# Exploring an antibody interface with MntR

The target is the transcriptional regulator MntR from Clostridium sp. HMP27: MLTEEGKQMGGLLLTRHNIIESFLKLISPKGDVLEQTEKIEHALTPETIKNLNYFLDFLNKNPDIANKYNKYLMDKDM

The binder starts as this antibody Fv: VH: EVQLQESGAELMKPGASVKISCKATGYTDDYYFQEWIKQRPGHSLEWIGEIFVYYDTRYYNEKVKGKVTFTADASSNTAYMQLSSLTSEDSAVYYCARRYKGEYYWGQGTTLTVSS VL: DIELTQSPATLSVTPGDSVSLSCRASQSIDDDLHWYQQKSHESPRLLIKYANELYSGIPSRFSGSGSGTDFTLSINSVETEDFGVYFCQQTEDQPYTFGGGTKLDIK

Here is the predicted structure of the unmutated complex.
Amino acid sequence: MLTEEGKQMGGLLLTRHNIIESFLKLISPKGDVLEQTEKIEHALTPETIKNLNYFLDFLNKNPDIANKYNKYLMDKDM
Amino acid sequence: EVQLQESGAELMKPGASVKISCKATGYTDDYYFQEWIKQRPGHSLEWIGEIFVYYDTRYYNEKVKGKVTFTADASSNTAYMQLSSLTSEDSAVYYCARRYKGEYYWGQGTTLTVSS
Amino acid sequence: DIELTQSPATLSVTPGDSVSLSCRASQSIDDDLHWYQQKSHESPRLLIKYANELYSGIPSRFSGSGSGTDFTLSINSVETEDFGVYFCQQTEDQPYTFGGGTKLDIK
């Protein structure tokens, strides 16, 4: 059960920096995620950041798809 | 060179439990998938499930839900599969297969025999 | 569960022949199909990943093709070391099922 304050706190935890960092951790888990996050976080439009957050939310709600992606990544180049 | 070594052959009675290990040598890392594959005599290969050790996430074939448990010890590069409530249907060779850095390594297989 | 049907069950050939092995899926699996070889008393070994990607260290006489439901493993100029059983596996949807295998025998 989430209060209105709980929903706002959840939104604050999903800031621009955190959204980009989470994405980079997903696609480059062993890379220099923090450095790359800082380089690109100001280059993306607010709309792109919003859609990226939707993409991450979709994966969080579909853990089997996220696992398939992680296996695919492992198989291709790691 | 990376190699997987499974624990030795097991002769078990029905109702018992067994824990099969899969140890990697040649590297130290927790960013890998550990998969487990069953092969009964005269049957094809059967995917039992997997654990992605880095995220500590487990996926089981629905057919083995409640019978099989995956664990791992990242510090020793060893993964484990425990089978419980053994029956003759569990008699098979069990392979561990590990995905790591674009490579797919196989253990030598562990023969499990369950007999009365 | 997604079923994989391999054919033929056994294929007898002479070294130097070229062969094709079939794997048919019960529903579309895109290119999430992988080929393995298993020799007597040995573990399986990966040959082809994602329908057509040759695995590291596998001879180029092996190749894979197909997508969707129909997949083929081809071996150009079979060598004596190629005899054994060949399995396909899908990783489109759990459980990640295997086919029944094709045994490649020396004629």

The site is mostly helical, centered on MntR residues P63 to D75, with K25, P29, K30 and M78 nearby. It mixes charged side chains, such as K68, K71 and D75, with nonpolar ones like P63 and M74.

The structures here are modeled, so every effect on binding is a prediction. Antibody residues are labeled VH or VL and numbered sequentially along each chain; unlabeled residues belong to MntR. Each design is compared with the parent sequence, the best one so far.

## VH E50L/Y59N

VH E50 forms a salt bridge with K71 and hydrogen bonds to N67. VH Y59 rests against N67 and bonds to the P63 backbone.

In silico, affinity declines relative to the parent sequence. No reliable pose emerges, but leucine cannot pair with a lysine's charge, and asparagine offers less surface than tyrosine. Either could matter.

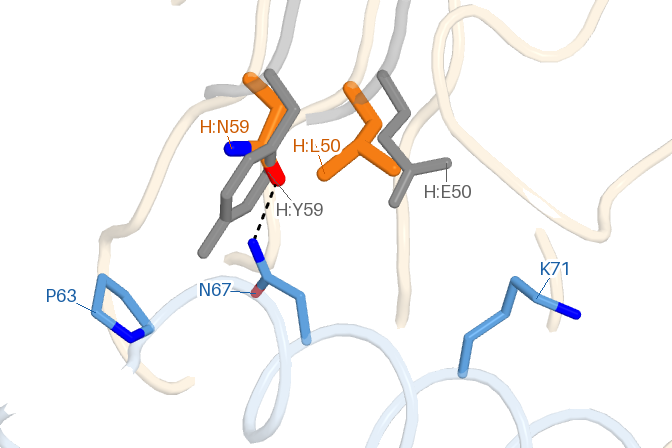
VH E50L and Y59N near P63, N67 and K71, with old side chains gray, new ones orange and target residues blue. Dashes in these pictures mark polar contacts in a single prediction; only those that persist from model to model count as bonds in the text.

## VH F52L/Y100F with VL E92I

VH F52 lies against N70 and M74, while VH Y100 grazes M74. VL E92 holds K68 through a salt bridge and a backbone hydrogen bond.

These changes make predicted binding weaker, and the pose is uncertain. Giving up the VH F52 ring or the charge facing K68 could be responsible.

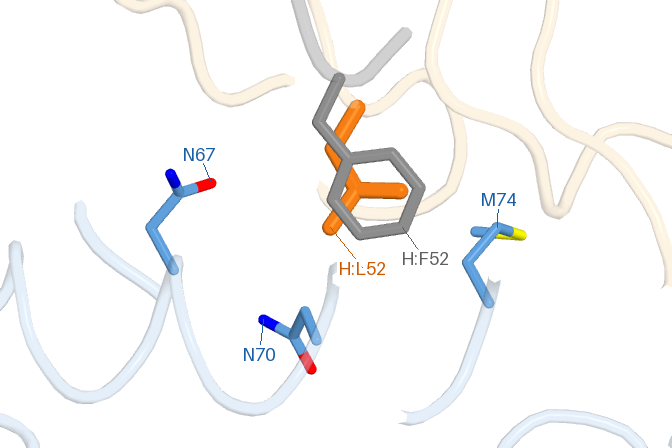
VH F52L beside N67, N70 and M74.

## VH F33G/G102A

VH F33 packs against N70, K71 and M74, and VH G102 makes a backbone-to-backbone hydrogen bond with M74.

This variant is predicted to bind less strongly. The model cannot place it confidently, though removing a central ring plausibly leaves a gap, and alanine may crowd a close backbone approach.

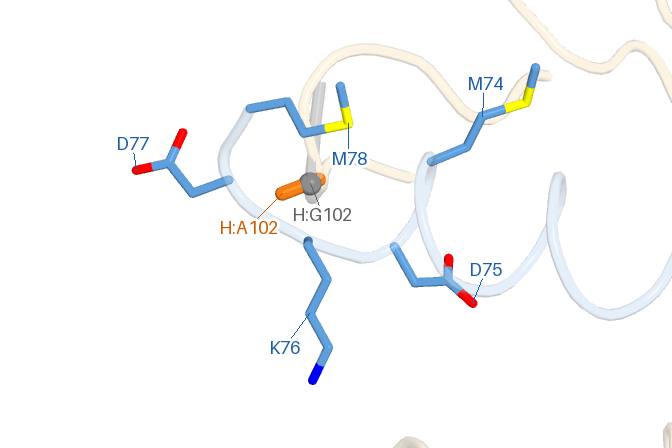
VH G102A alongside the stretch from M74 to M78.

## VH F33Y/Y55L with VL D32N

VH F33 again starts against N70, K71 and M74. VH Y55 only brushes K25, P29 and N70, and VL D32 pairs with K68.

With these changes, the modeled interaction should strengthen, and this becomes the parent sequence. VH Y33 keeps the ring's packing and adds a hydrogen bond to N67, while VH L55 and Y54 settle against K25. These gains apparently outweigh the losses: VL N32 has no steady contact, and the VH E35–K71, VH K101–M78 and VH G102–M74 interactions disappear. No single change can take the credit.

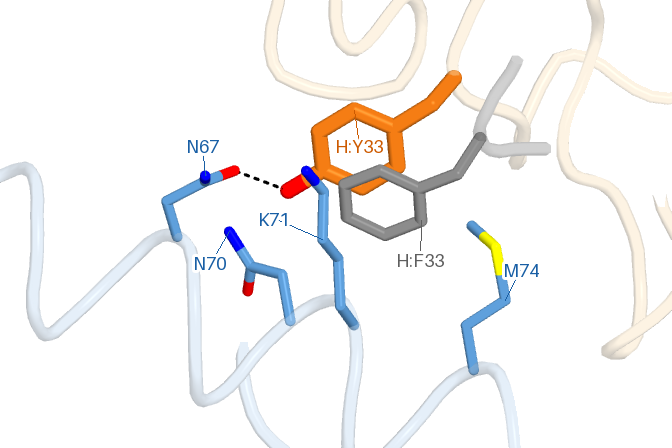
VH F33Y among N67, N70, K71 and M74.

## VL E92D/D93T

At this point VL E92 holds K68 only through a backbone hydrogen bond, and VL D93 has no consistent target contact.

Computed affinity improves over the parent sequence, so both changes carry forward. VL D92 keeps the backbone bond and forms a salt bridge with K68, while VL T93 grazes D64. The shorter acid may sit better against the lysine, and removing a negative charge near D64 may also help. Elsewhere, the VH Y31–K30 and VH E50–N67 contacts drop away.

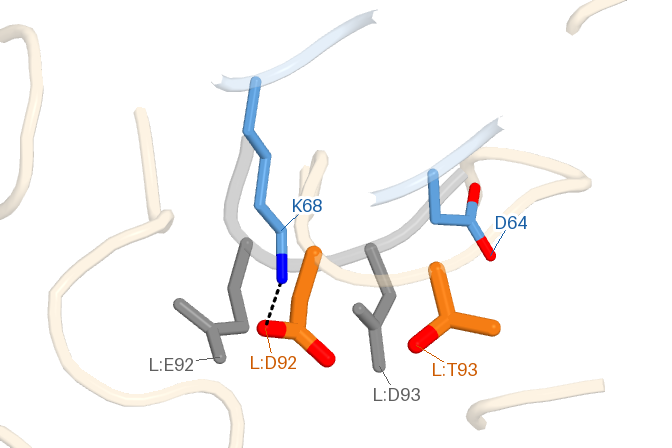
VL E92D and D93T near D64 and K68.

## VH Y31F/F52I with VL Y50F

VH Y31 packs against P29 and M74, VH F52 covers N70 and M74, and VL Y50 lightly touches K71 and D75.

The combination makes predicted binding much weaker, with no dependable pose. Branched isoleucine may fit poorly where a flat ring lay, although the lost tyrosine hydroxyls could also contribute.

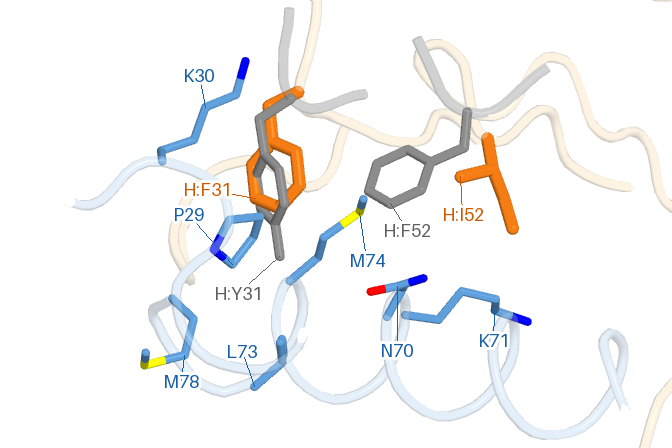
VH Y31F and F52I with surrounding residues, including P29, N70 and M74.

## VH Y100M with VL Q94K

VH Y100 makes only glancing contact with M74, and VL Q94 has a backbone hydrogen bond with D64.

This variant is predicted to bind far less strongly. A lysine near D64 might look attractive, but no trustworthy pose results, and the contacts leave the drop unexplained.

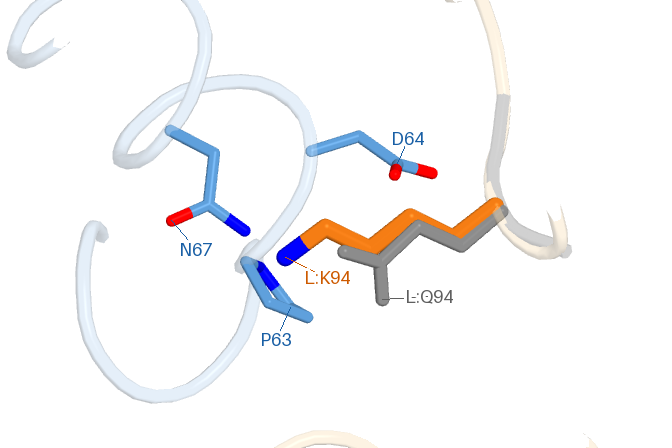
VL Q94K, overlaid on the parent's pose, near P63, D64 and N67.

## VH Y59L with VL T93N

VH Y59 packs against P63 and N67 and hydrogen bonds to the latter. VL T93 just reaches D64.

When both are changed, the modeled interaction should strengthen, giving a new parent sequence. VH L59 keeps only the P63 contact, a good nonpolar match, and VL N93 still grazes D64. Meanwhile, VH E50 regains its bond to N67, and VL Y96 trades a hydrogen bond to K71 for bonds to D64 and N67. The smaller leucine may leave room for these neighbors to engage.

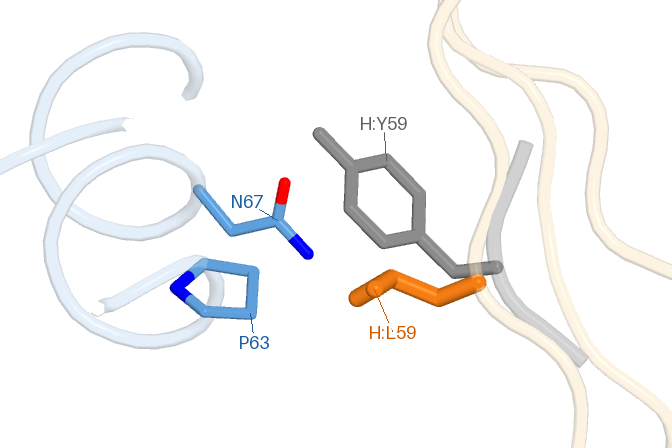
VH Y59L next to P63 and N67.

## VL N93T/Q94L

VL N93 sits at the edge of D64, while VL Q94 packs against it and shares a backbone hydrogen bond.

In silico, affinity falls, and the parent sequence stays. VL T93 has no stable contact. VL L94 packs against P63 and D64, but the backbone bond is gone, as is VL Y96's bond to D64. Extra nonpolar contact seems a poor exchange for satisfying that aspartate.

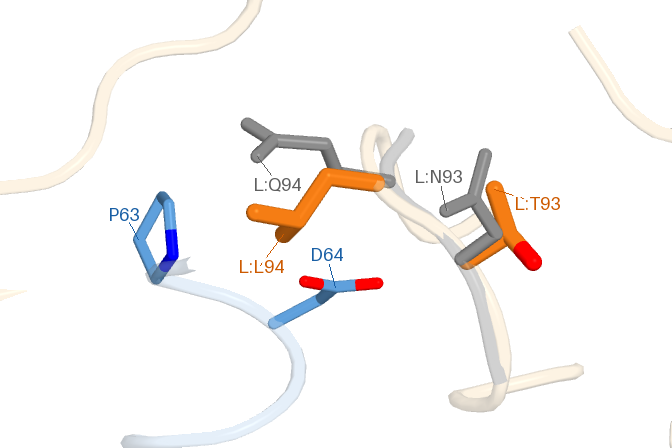
VL N93T and Q94L beside P63 and D64.

## VH E50L with VL D92A

VH E50 forms a salt bridge with K71 and bonds to N67. VL D92 holds K68 by both charge and backbone.

Replacing them makes computed binding much weaker and leaves the pose unresolved. The likely cost is that both lysines lose an acidic partner at once.

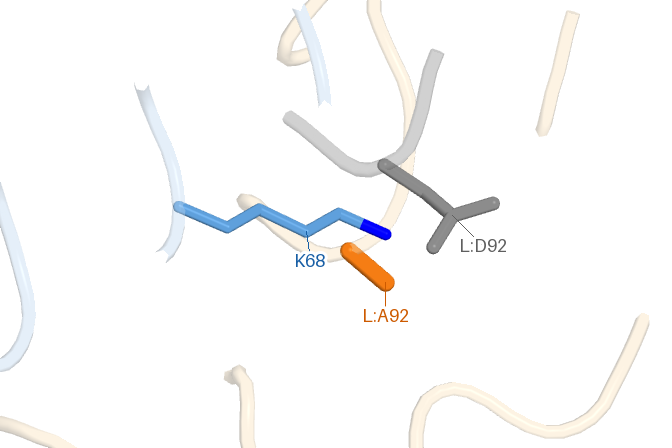
VL D92A opposite K68.

## VH L55Y/G102A with VL K49Y

VH L55 packs against K25. VH G102 skims M74 and D75, and VL K49 skims D75.

This variant is expected to bind far less strongly, and no convincing pose is found. Every change adds bulk, so crowding is possible, but the old contacts do not identify a cause.

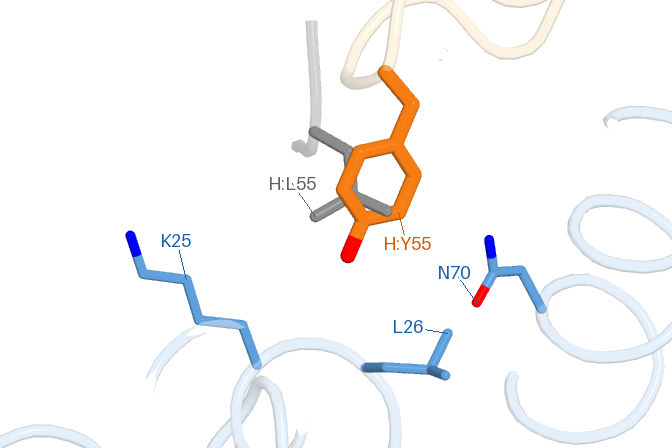
VH L55Y near K25, L26 and N70.

## VH R99Y with VL N93T/Q94L

VH R99 lies against K71 and M74 and forms a salt bridge with D75. VL N93 grazes D64, and VL Q94 packs and bonds there.

With these changes, predicted binding should stay about the same, and the parent sequence is kept. VH Y99 gives up the salt bridge but retains the packing and bonds to the K71 backbone. K71 switches partners from VH E50 to VH E35 and gains a bond to VH Y104. Since the VL pair alone lowers predicted affinity, the tyrosine appears to compensate.

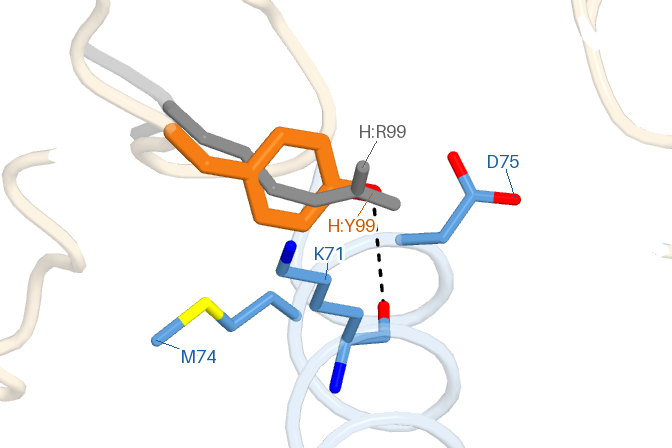
VH R99Y against K71, M74 and D75.

## VH Y33M/L59N with VL Y96L

VH Y33 bonds to N67 and N70 and packs from N67 to M74. VH L59 rests on P63, and VL Y96 bonds to D64 and N67.

Computed affinity falls far below that of the parent sequence. VH M33 keeps only K71 and M74, while VH N59 and VL L96 hardly touch the target. New backbone bonds form around M74, D75 and D77, but apparently cannot replace the network around D64, N67 and N70.

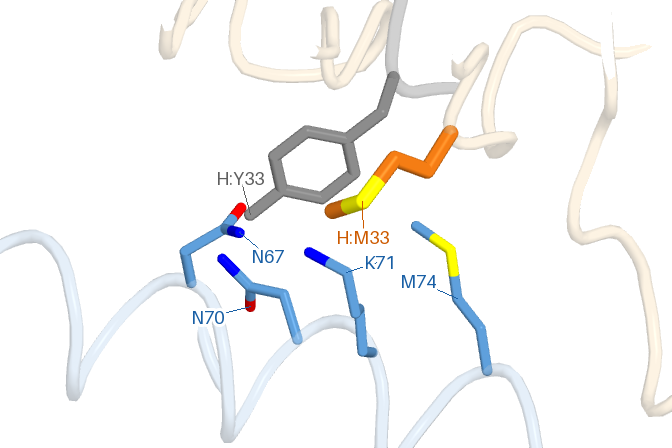
VH Y33M facing N67, N70, K71 and M74.

## VH L59S/R99K/K101L

VH L59 covers P63, VH R99 engages K71, M74 and D75, and VH K101 brushes M74 and M78.

These changes make predicted binding weaker. VH K99 preserves the arginine's contacts, and VH L101 remains peripheral. VH S59 loses P63, however, while VH E50 and VL Y96 lose their bonds to N67, and VL Y96 its bond to D64. That end of the site is the likelier source of the decline.

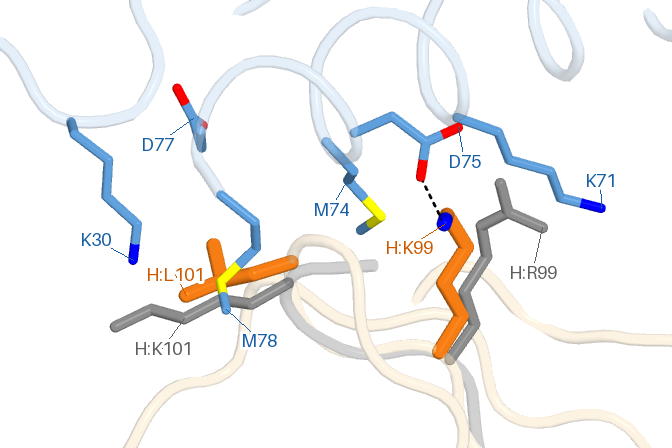
VH R99K and K101L with nearby residues, including K71, M74, D75 and M78.

## VH R99N with VL N32R

VH R99 packs against K71 and M74 and pairs with D75. VL N32 only grazes K68.

This variant is predicted to bind less strongly. VH N99 scarcely reaches K71 and M74, and VL R32 presses a positive charge against K68. Lost packing and repulsion plausibly outweigh new salt bridges from VH E35 to K71 and VL K49 to D75.

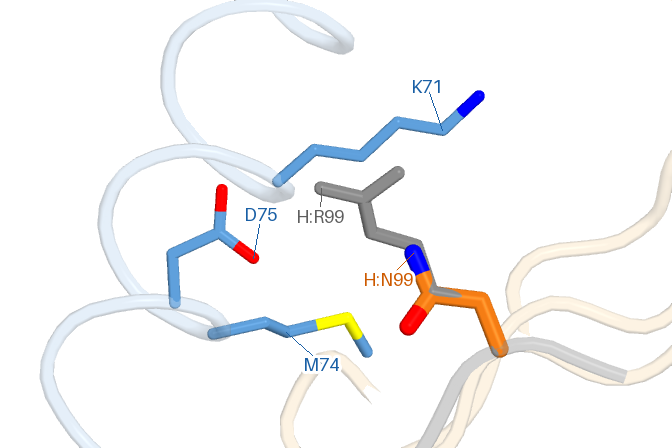
VH R99N near K71, M74 and D75.

## What MntR wants from a binder

The best design carries VH F33Y/Y55L/Y59L and VL D32N/E92D/D93N. Its predicted binding is far better than the starting antibody's, with moderate confidence in the modeled interface.

Final sequence: VH: EVQLQESGAELMKPGASVKISCKATGYTDDYYYQEWIKQRPGHSLEWIGEIFVYLDTRLYNEKVKGKVTFTADASSNTAYMQLSSLTSEDSAVYYCARRYKGEYYWGQGTTLTVSS VL: DIELTQSPATLSVTPGDSVSLSCRASQSIDDNLHWYQQKSHESPRLLIKYANELYSGIPSRFSGSGSGTDFTLSINSVETEDFGVYFCQQTDNQPYTFGGGTKLDIK

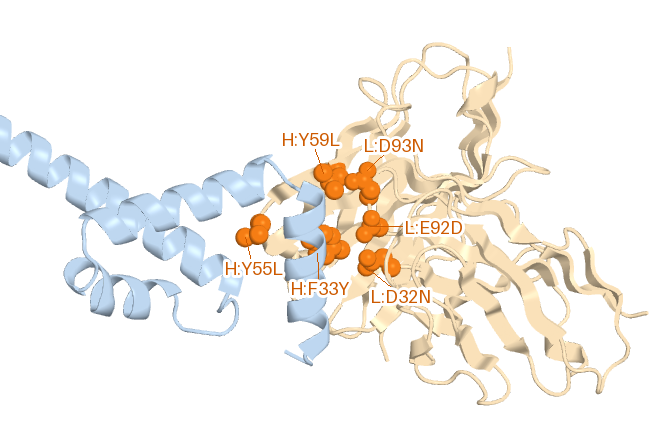
The final complex, with MntR pale blue, the antibody pale orange and changed side chains as orange spheres.

The predictions favor aromatic packing around M74 from VH Y31, Y33 and F52, with VH Y33 also bonding to N67 and N70. VH position 99 seems to need a large side chain against K71 and M74: arginine adds a salt bridge to D75, but tyrosine also appears suitable.

They also favor acids at VH E50 and VL D92, facing K71 and K68, and hydrogen-bonding partners at VL Q94 for D64 and VL Y96 for D64 and N67. At the edges, leucines at VH 55 and 59 suit K25 and P63.

Most changes come in groups, so individual preferences remain inferences. Still, the predictions argue against removing the central rings or those acids, putting a small polar residue at VH 59, stripping hydrogen bonds from D64 and N67, or placing a positive charge beside K68.